The target is a MarR family DNA-binding transcriptional regulator from Hyphomicrobiales.

Target sequence: MPPEIYHNTISFVITDVARLMRAEFDRRTSGVGIGLTPGEARVLFSVSKAGPVRQAVLAERMGLEAMTLSTYLDRLEERGLLSRTADPSDRRAKLVSVRPEAEPIIQEILRIGAQLRADMSATIDPQKMEQLRQSLMQMRNCLIEMRPECPKGTSKA

Starting binder sequence: HESIEEFIKNLDKYGEEILAYAEDPVDRESVINQVKELKEEYDKIVSKGATPKRIELFEENRADFNGFYKFYVKAAQQ

Modelled complex:
Amino acid sequence: MPPEIYHNTISFVITDVARLMRAEFDRRTSGVGIGLTPGEARVLFSVSKAGPVRQAVLAERMGLEAMTLSTYLDRLEERGLLSRTADPSDRRAKLVSVRPEAEPIIQEILRIGAQLRADMSATIDPQKMEQLRQSLMQMRNCLIEMRPECPKGTSKA
Amino acid sequence: HESIEEFIKNLDKYGEEILAYAEDPVDRESVINQVKELKEEYDKIVSKGATPKRIELFEENRADFNGFYKFYVKAAQQ
């Protein structure tokens, strides 16, 4: 089988896996009573992983519209789980970061994610899982390289 | 907020801290490889220039690494 035919199949499988993983993560986070919607949990986790991060960068990484992300951030900030502060290097930009009060919730979200990963890979050789991670990371790098450069320094941050 | 240079300076230490707690063989191998990957990407930034795309590639890989660090090391500090 020529490799070119199989790269289309890989793309469909990756898309399906991502959709199904998100659905299962959402189901598990709803089931544990952490007091957050699945979208809120995903945003909180993304901020915790990135560290202090500009809101525009976070929206791009999550594939969210700016207003949708802003709504999640407003709700999480109202709950005291994250804060927005001015970026010292550009006072017009806001940095988003988690507050210490969010740590117990973040740890529960992390445990859910780890268990989901373990369940999905229970019958897969660990060395094959690591090779898969490397291949997917290389594909992500390639896709980032393909994107056009942003022509303005202050995109819709 | 830790700069890329500061992060790279401490990267081996961070990797060893994760490995002190991580027993999952997939995670252990992933952390070892991520340390190598981050160093390689940093070398490109130094040798070929700090373009916005190279910085973005580095920060995506750093965020993945920080996820393992938070999961294993920061949890143990609570």
């Amino acid at each position: 089988m020529p490799p070119e035919i199989y790269h289309n199949t890989i793309s469909f499988v990756i898309t399906d896996v991502a959709r199904l993983m998100r659905a299962e993560f959402d189901r598990r986070t709803s089931g544990v009573g952490i007091g957050l919607t699945p979208g809120e949990a995903r945003v909180l986790f993304s901020v915790s992983k990135a560290g202090p991060v500009r809101q525009a960068v976070l929206a791009e990484r999550m594939g969210l519209e700016a207003m949708t992300l802003s709504t999640y951030l407003d709700r999480l900030e109202e709950r005291g789980l994250l804060s927005r502060t001015a970026d010292p290097s550009d006072r017009r930009a806001k940095l988003v970061s988690v507050r210490p009060e969010a740590e117990p919730i973040i740890q529960e979200i992390l445990r859910i994610g780890a268990q989901l990963r373990a369940d999905m890979s229970a019958t897969i050789d660990p060395q094959k899982m690591e090779q898969l991670r490397q291949s997917l990371m290389q594909m992500r790098n390639c896709l980032i390289e393909m994107r056009p450069e942003c022509p303005k320094g202050t995109s819709k941050a | 907020h830790e700069s890329i240079e500061e992060f790279i300076k401490n990267l081996d230490k961070y990797g060893e801290e994760i490995l002190a707690y991580a027993e999952d063989p997939v995670d252990r191998e992933s952390v070892i490889n991520q340390v190598k990957e981050l160093k390689e990407e940093y070398d490109k930034i130094v040798s070929k220039g700090a373009t916005p795309k190279r910085i973005e590639l580095f920060e995506e890989n750093r965020a993945d690494f920080n996820g393992f660090y938070k999961f294993y090391v920061k949890a143990a500090q609570q």

All structures and outcomes here are computed predictions, with no experimental check.

## Mutant 1: Lys53 to alanine

With alanine in place of Lys53, in its third helix, the binder is less likely to bind than the starting design, by the model. The lysine hydrogen-bonds to the backbone of target Glu145 and Arg147 and rests against Glu145 and Glu149. Alanine is probably too short to reach them, and the mutant cannot be placed reliably on the target.

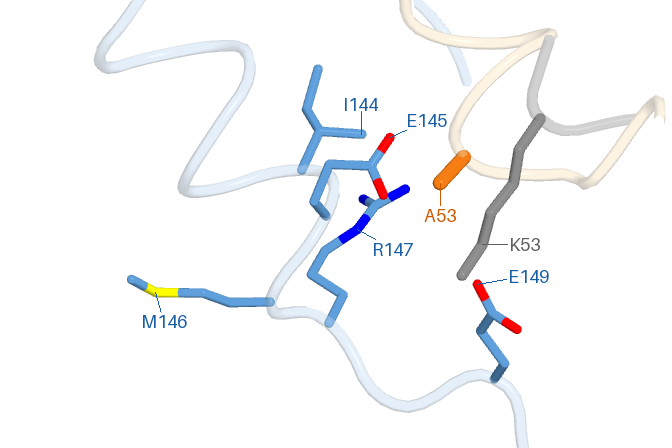
Alanine (orange) in place of binder Lys53 (gray), with target residues including Glu145, Arg147 and Glu149 in blue. Only one of the repeated predictions is pictured each time, with dashes for its possible hydrogen bonds; only those that persist from model to model count as bonds in the text.

## Mutant 2: Lys53 to leucine

Leucine in place of Lys53 leaves the predicted chance of binding about the same, so the starting design remains the current lead. Leucine forfeits the hydrogen bonds but still lies against target Glu145. Set beside alanine, this suggests that side-chain bulk matters more here than charge.

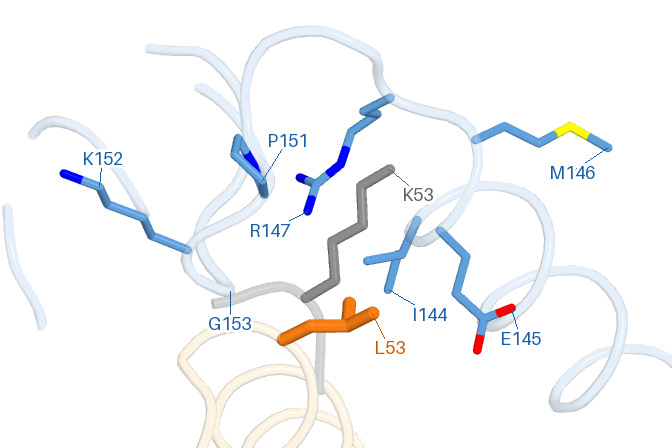
Leucine in place of Lys53, near target Ile144, Glu145 and Arg147.

## Mutant 3: Lys70 to arginine

Arginine in place of Lys70, in helix 3, makes binding more likely in the model, and this mutant becomes the current lead. Lysine touches target Ser48 and Ile106 and forms a salt bridge with Glu103. Arginine keeps the bridge and the Ser48 contact, trades Ile106 for Leu110, and adds backbone hydrogen bonds with Ser48 and Gln107. Its longer reach and extra hydrogen-bond donors plausibly suit this site.

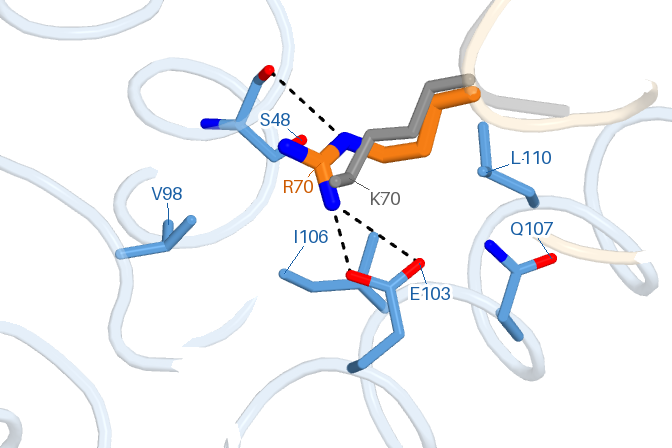
Arginine in place of Lys70, among target Ser48, Glu103, Gln107 and Leu110.

## Mutant 4: Ser30 to isoleucine

Isoleucine in place of Ser30, in helix 2, is modelled as far less likely to bind than the current lead. Serine hydrogen-bonds to target Glu130, whereas the mutant has no dependable bound arrangement. A branched, nonpolar side chain cannot make that bond and may crowd this charged surface.

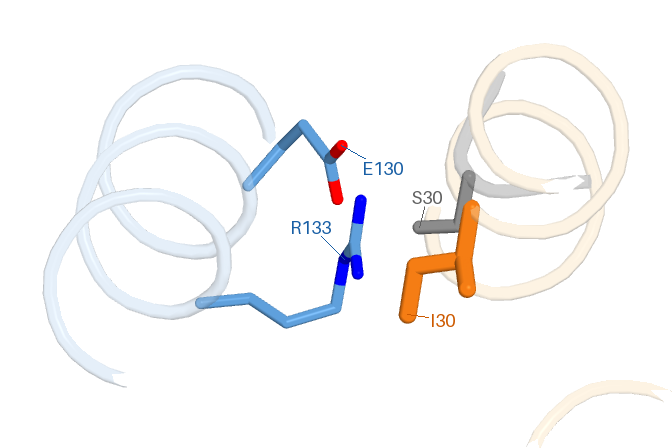
Isoleucine in place of Ser30, beside target Glu130 and Arg133.

## Mutant 5: Glu59 to phenylalanine

With phenylalanine in place of Glu59, in helix 3, predicted binding becomes much less likely. The glutamate only grazes target Arg61, yet the model cannot settle on a position for the mutant. That faint contact does not explain so large a loss.

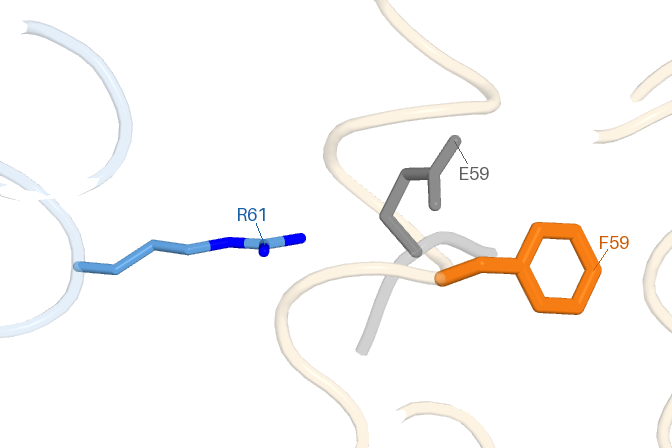
Phenylalanine in place of Glu59, overlaid on the earlier design's pose near target Arg61.

## Mutant 6: Leu57 to phenylalanine

Phenylalanine in place of Leu57, in helix 3, is about as likely to bind as the current lead, by the model, and is not kept. Leucine sits against target Asn141, Ile144 and Glu145. The ring meets only Asn141 and Ile144, so its extra size brings no new partner.

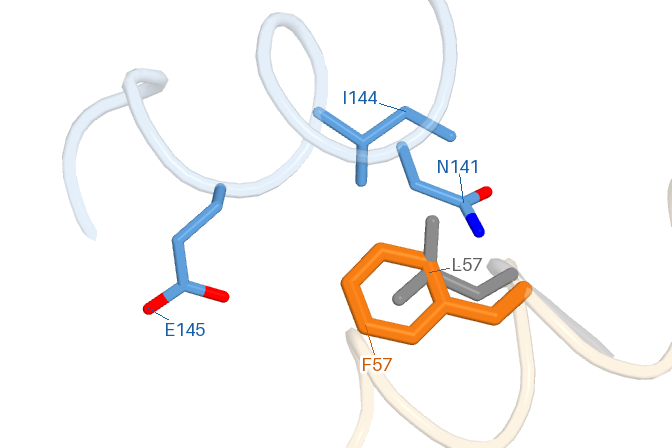
Phenylalanine in place of Leu57, with target Asn141, Ile144 and Glu145.

## Mutant 7: Ser30 to arginine

Arginine in place of Ser30 lowers the modelled likelihood of binding. The hydrogen bond to target Glu130 gives way to a salt bridge, but the new side chain also presses against target Arg133 and approaches Arg117. Its bulk and the nearby positive charges may outweigh the bridge.

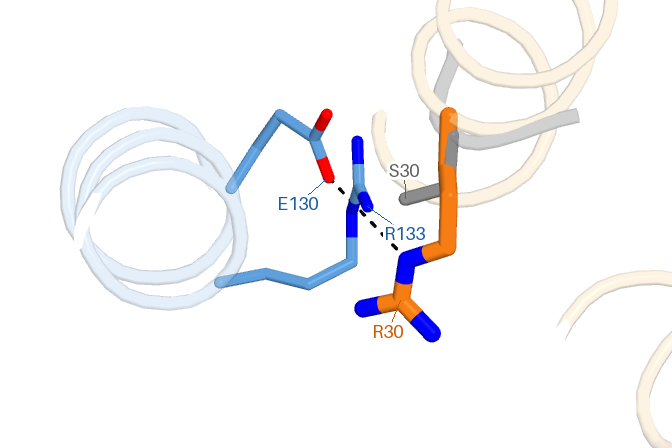
Arginine in place of Ser30, near target Glu130 and Arg133.

## Mutant 8: Glu29 to leucine

Leucine in place of Glu29, in helix 2, is predicted to be more likely to bind and joins Arg70 in the current lead. The glutamate touches only target Glu130, another acid. Leucine spreads across Pro126, Gln127 and Glu130, probably improving packing while removing an unhelpful negative charge.

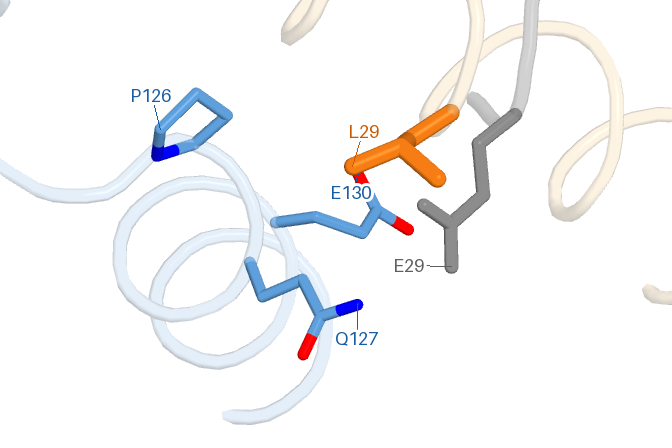
Leucine in place of Glu29, alongside target Pro126, Gln127 and Glu130.

## Mutant 9: Glu60 to leucine

With leucine in place of Glu60, in helix 3, the model finds binding more likely, and the mutation is carried forward. Glutamate forms salt bridges with target Arg61 and Arg140, while leucine nestles against the same residues, perhaps using the hydrocarbon parts of their side chains. Binder Lys53 also gains contacts with target Ile144 and Arg147 and a salt bridge with Glu149, so some of the benefit may be indirect.

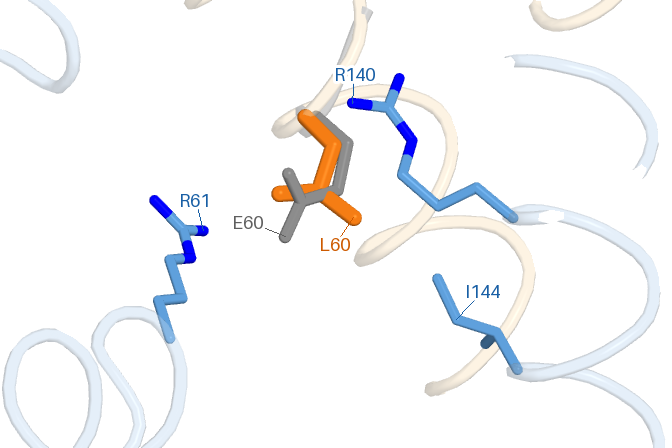
Leucine in place of Glu60, with target Arg61, Arg140 and Ile144.

## Mutant 10: Leu29 to histidine

Histidine in place of Leu29 is less likely to bind than the current lead, by the model. It keeps the contact with target Glu130 but loses Pro126 and Gln127. As with the original glutamate, a more polar side chain seems to cover this patch poorly.

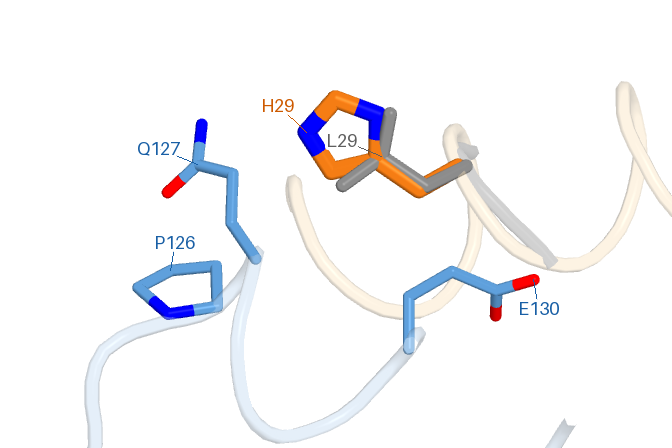
Histidine in place of Leu29, beside target Pro126, Gln127 and Glu130.

## Mutant 11: Glu37 to glutamine

Glutamine in place of Glu37, in helix 2, reduces the predicted chance of binding. Both residues touch target Met137, but the neutral amide loses the salt bridge with Arg133. That bridge appears to be worth more than relief from the like charge of target Glu130, even with binder Ser30 gaining a hydrogen bond to Arg133.

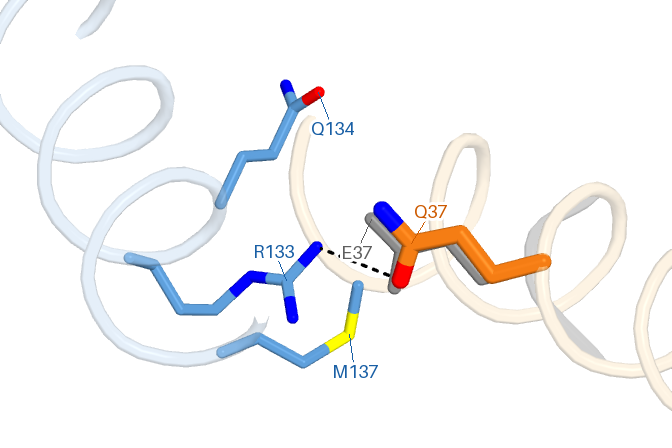
Glutamine in place of Glu37, near target Arg133, Gln134 and Met137.

## Mutant 12: Asp27 to glutamate

Given glutamate in place of Asp27, in helix 2, the design is computed to be less likely to bind. Either acid forms a salt bridge with target Arg117, and binder Phe71 gains a contact with target Arg111. The contacts leave the loss unexplained, though the longer side chain may fit less comfortably.

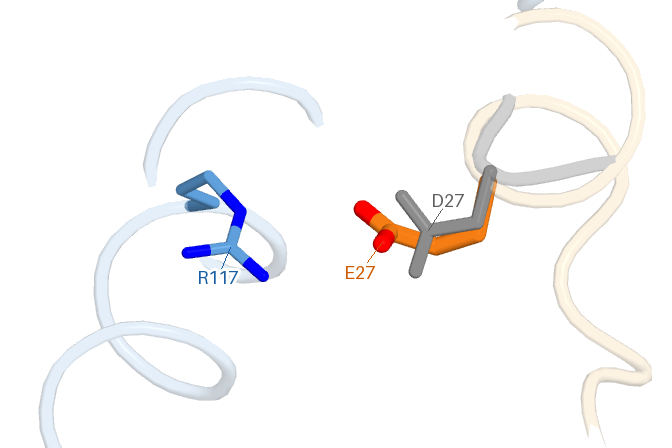
Glutamate in place of Asp27, next to target Arg117.

## Mutant 13: Asp64 to serine

Serine in place of Asp64, in helix 3, makes binding neither more nor less likely in the model, and aspartate stays. The salt bridges with target Lys49 and Arg140 vanish, and serine finds no lasting partner. Meanwhile, binder Ser30 switches its hydrogen bond from target Glu130 to Arg133, which binder Gln34 now touches too. Either the bridges contribute little or these shifts compensate.

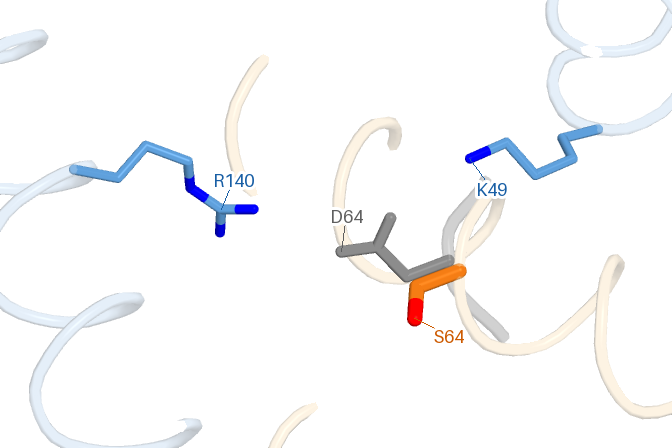
Serine in place of Asp64, with target Lys49 and Arg140.

## Mutant 14: Leu57 to isoleucine

Isoleucine in place of Leu57 raises the predicted likelihood of binding and enters the current lead, alongside Leu29, Leu60 and Arg70. By this stage Leu57 touches only target Asn141 and Ile144, and isoleucine restores the contact with Glu145. Since the two side chains are the same size and phenylalanine brings no gain, shape is the probable reason.

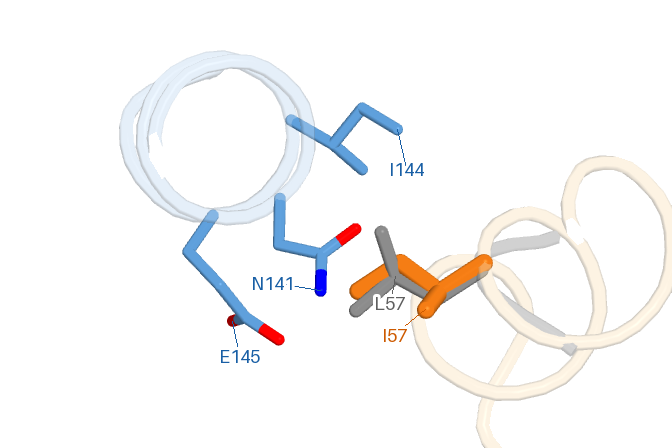
Isoleucine in place of Leu57, beside target Asn141, Ile144 and Glu145.

## Mutant 15: Lys74 to isoleucine

With isoleucine in place of Lys74, late in helix 3, the modelled chance of binding holds steady, and the current lead stands. Both side chains lean on target Glu103. Lysine makes no salt bridge there, which may be why its charge is not missed.

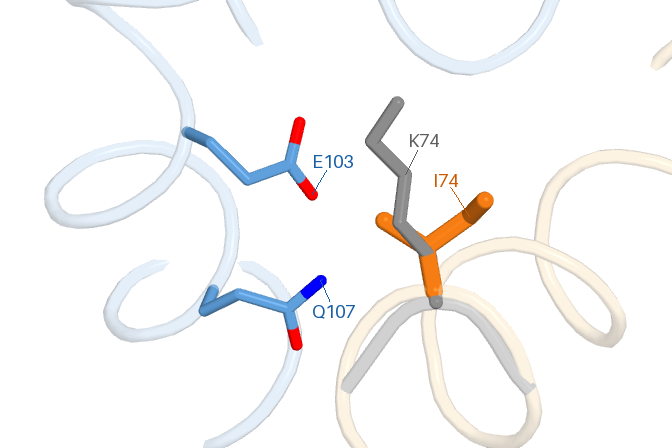
Isoleucine in place of Lys74, near target Glu103 and Gln107.

## Mutant 16: Ser30 to tryptophan

Tryptophan in place of Ser30 makes the design less likely to bind, by the model. The ring lies against target Arg133, but the hydrogen bond to Glu130 is gone. Salt bridges from binder Asp24 to target Arg117 and from binder Asp64 to target Arg140 also disappear, suggesting that bulk here disturbs the wider interface.

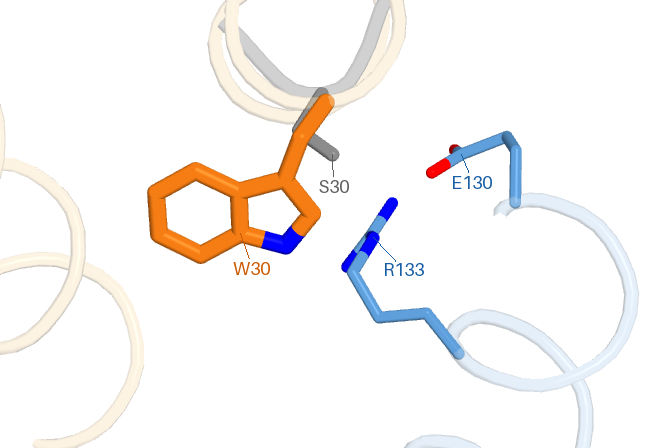
Tryptophan in place of Ser30, with target Glu130 and Arg133.

## Mutant 17: His1 to glutamine

Glutamine in place of His1, in the binder's opening loop, leaves predicted binding about as likely as before and is not adopted. The contact with target Pro52 lapses, as does the hydrogen bond from binder Arg70 to the backbone of target Ser48. Neither seems essential.

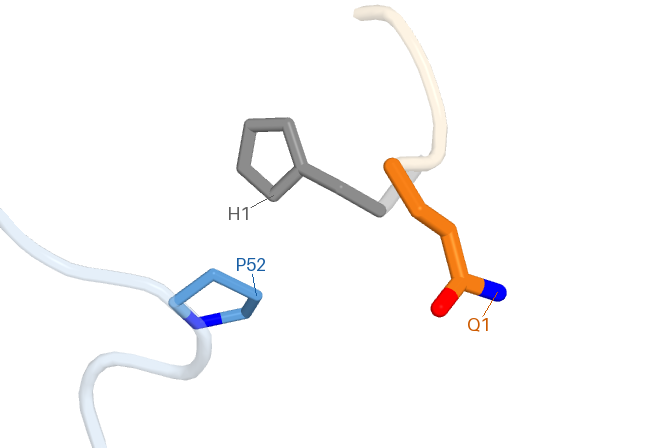
Glutamine in place of His1, next to target Pro52.

## Mutant 18: Lys74 to leucine

For leucine in place of Lys74, the model gives much the same likelihood of binding, so lysine is retained. Leucine loses the contact with target Glu103 and makes no other consistent one. Together with the isoleucine result, this suggests that position 74 contributes little.

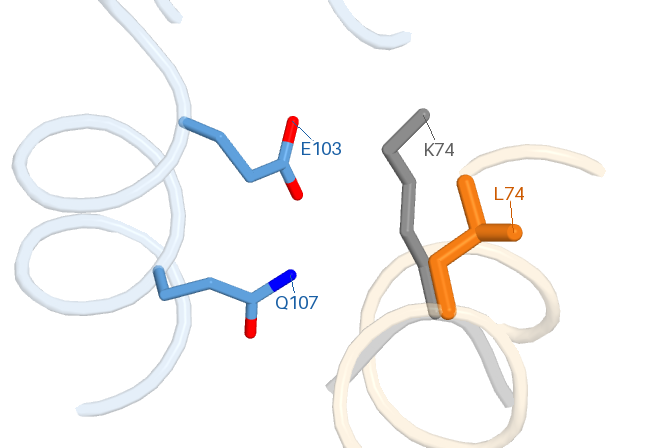
Leucine in place of Lys74, beside target Glu103 and Gln107.

## What the predictions favor

The best design overall is mutant 14, which differs from the start by Leu29, Ile57, Leu60 and Arg70. By the model, it is far more likely to bind than the starting design, and its interface is predicted with confidence.

Final binder sequence: HESIEEFIKNLDKYGEEILAYAEDPVDRLSVINQVKELKEEYDKIVSKGATPKRIEIFELNRADFNGFYRFYVKAAQQ

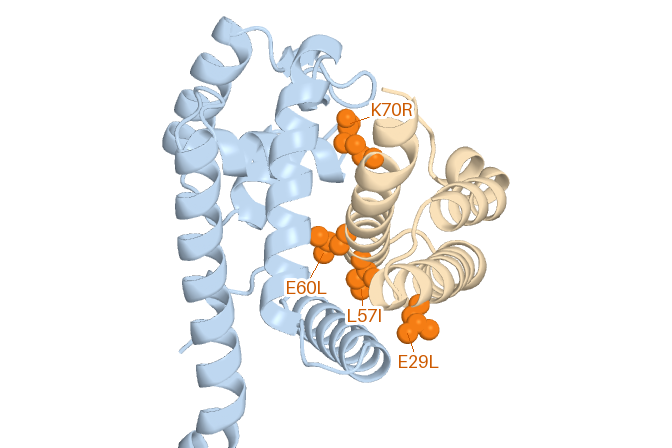
The final complex, with the target pale blue, the binder pale orange and side chains that differ from the start as orange spheres.

Along binder helix 2, the predictions favor leucine at 29 to cover target Pro126, Gln127 and Glu130, and a small, polar serine at 30. They also favor specific acids facing the target's arginines: aspartate at 27 for Arg117 and glutamate at 37 for Arg133.

Along helix 3, they favor isoleucine at 57 against target Asn141, Ile144 and Glu145, leucine at 60 against Arg61 and Arg140, and arginine at 70 near Ser48, Glu103 and Leu110. Position 53 appears to need a sizeable side chain, with lysine or leucine serving. Positions 1, 64 and 74 tolerate the mutations tried.

The changes to avoid, by the model, are bulky residues at binder position 30, glutamate or histidine at 29, a longer acid at 27, a neutral amide at 37, alanine at 53 and phenylalanine at 59. Although this target surface is rich in charges, the predictions favor a mixed binder face, with charge pairing at 27, 37 and 70 and nonpolar packing at 29, 57 and 60.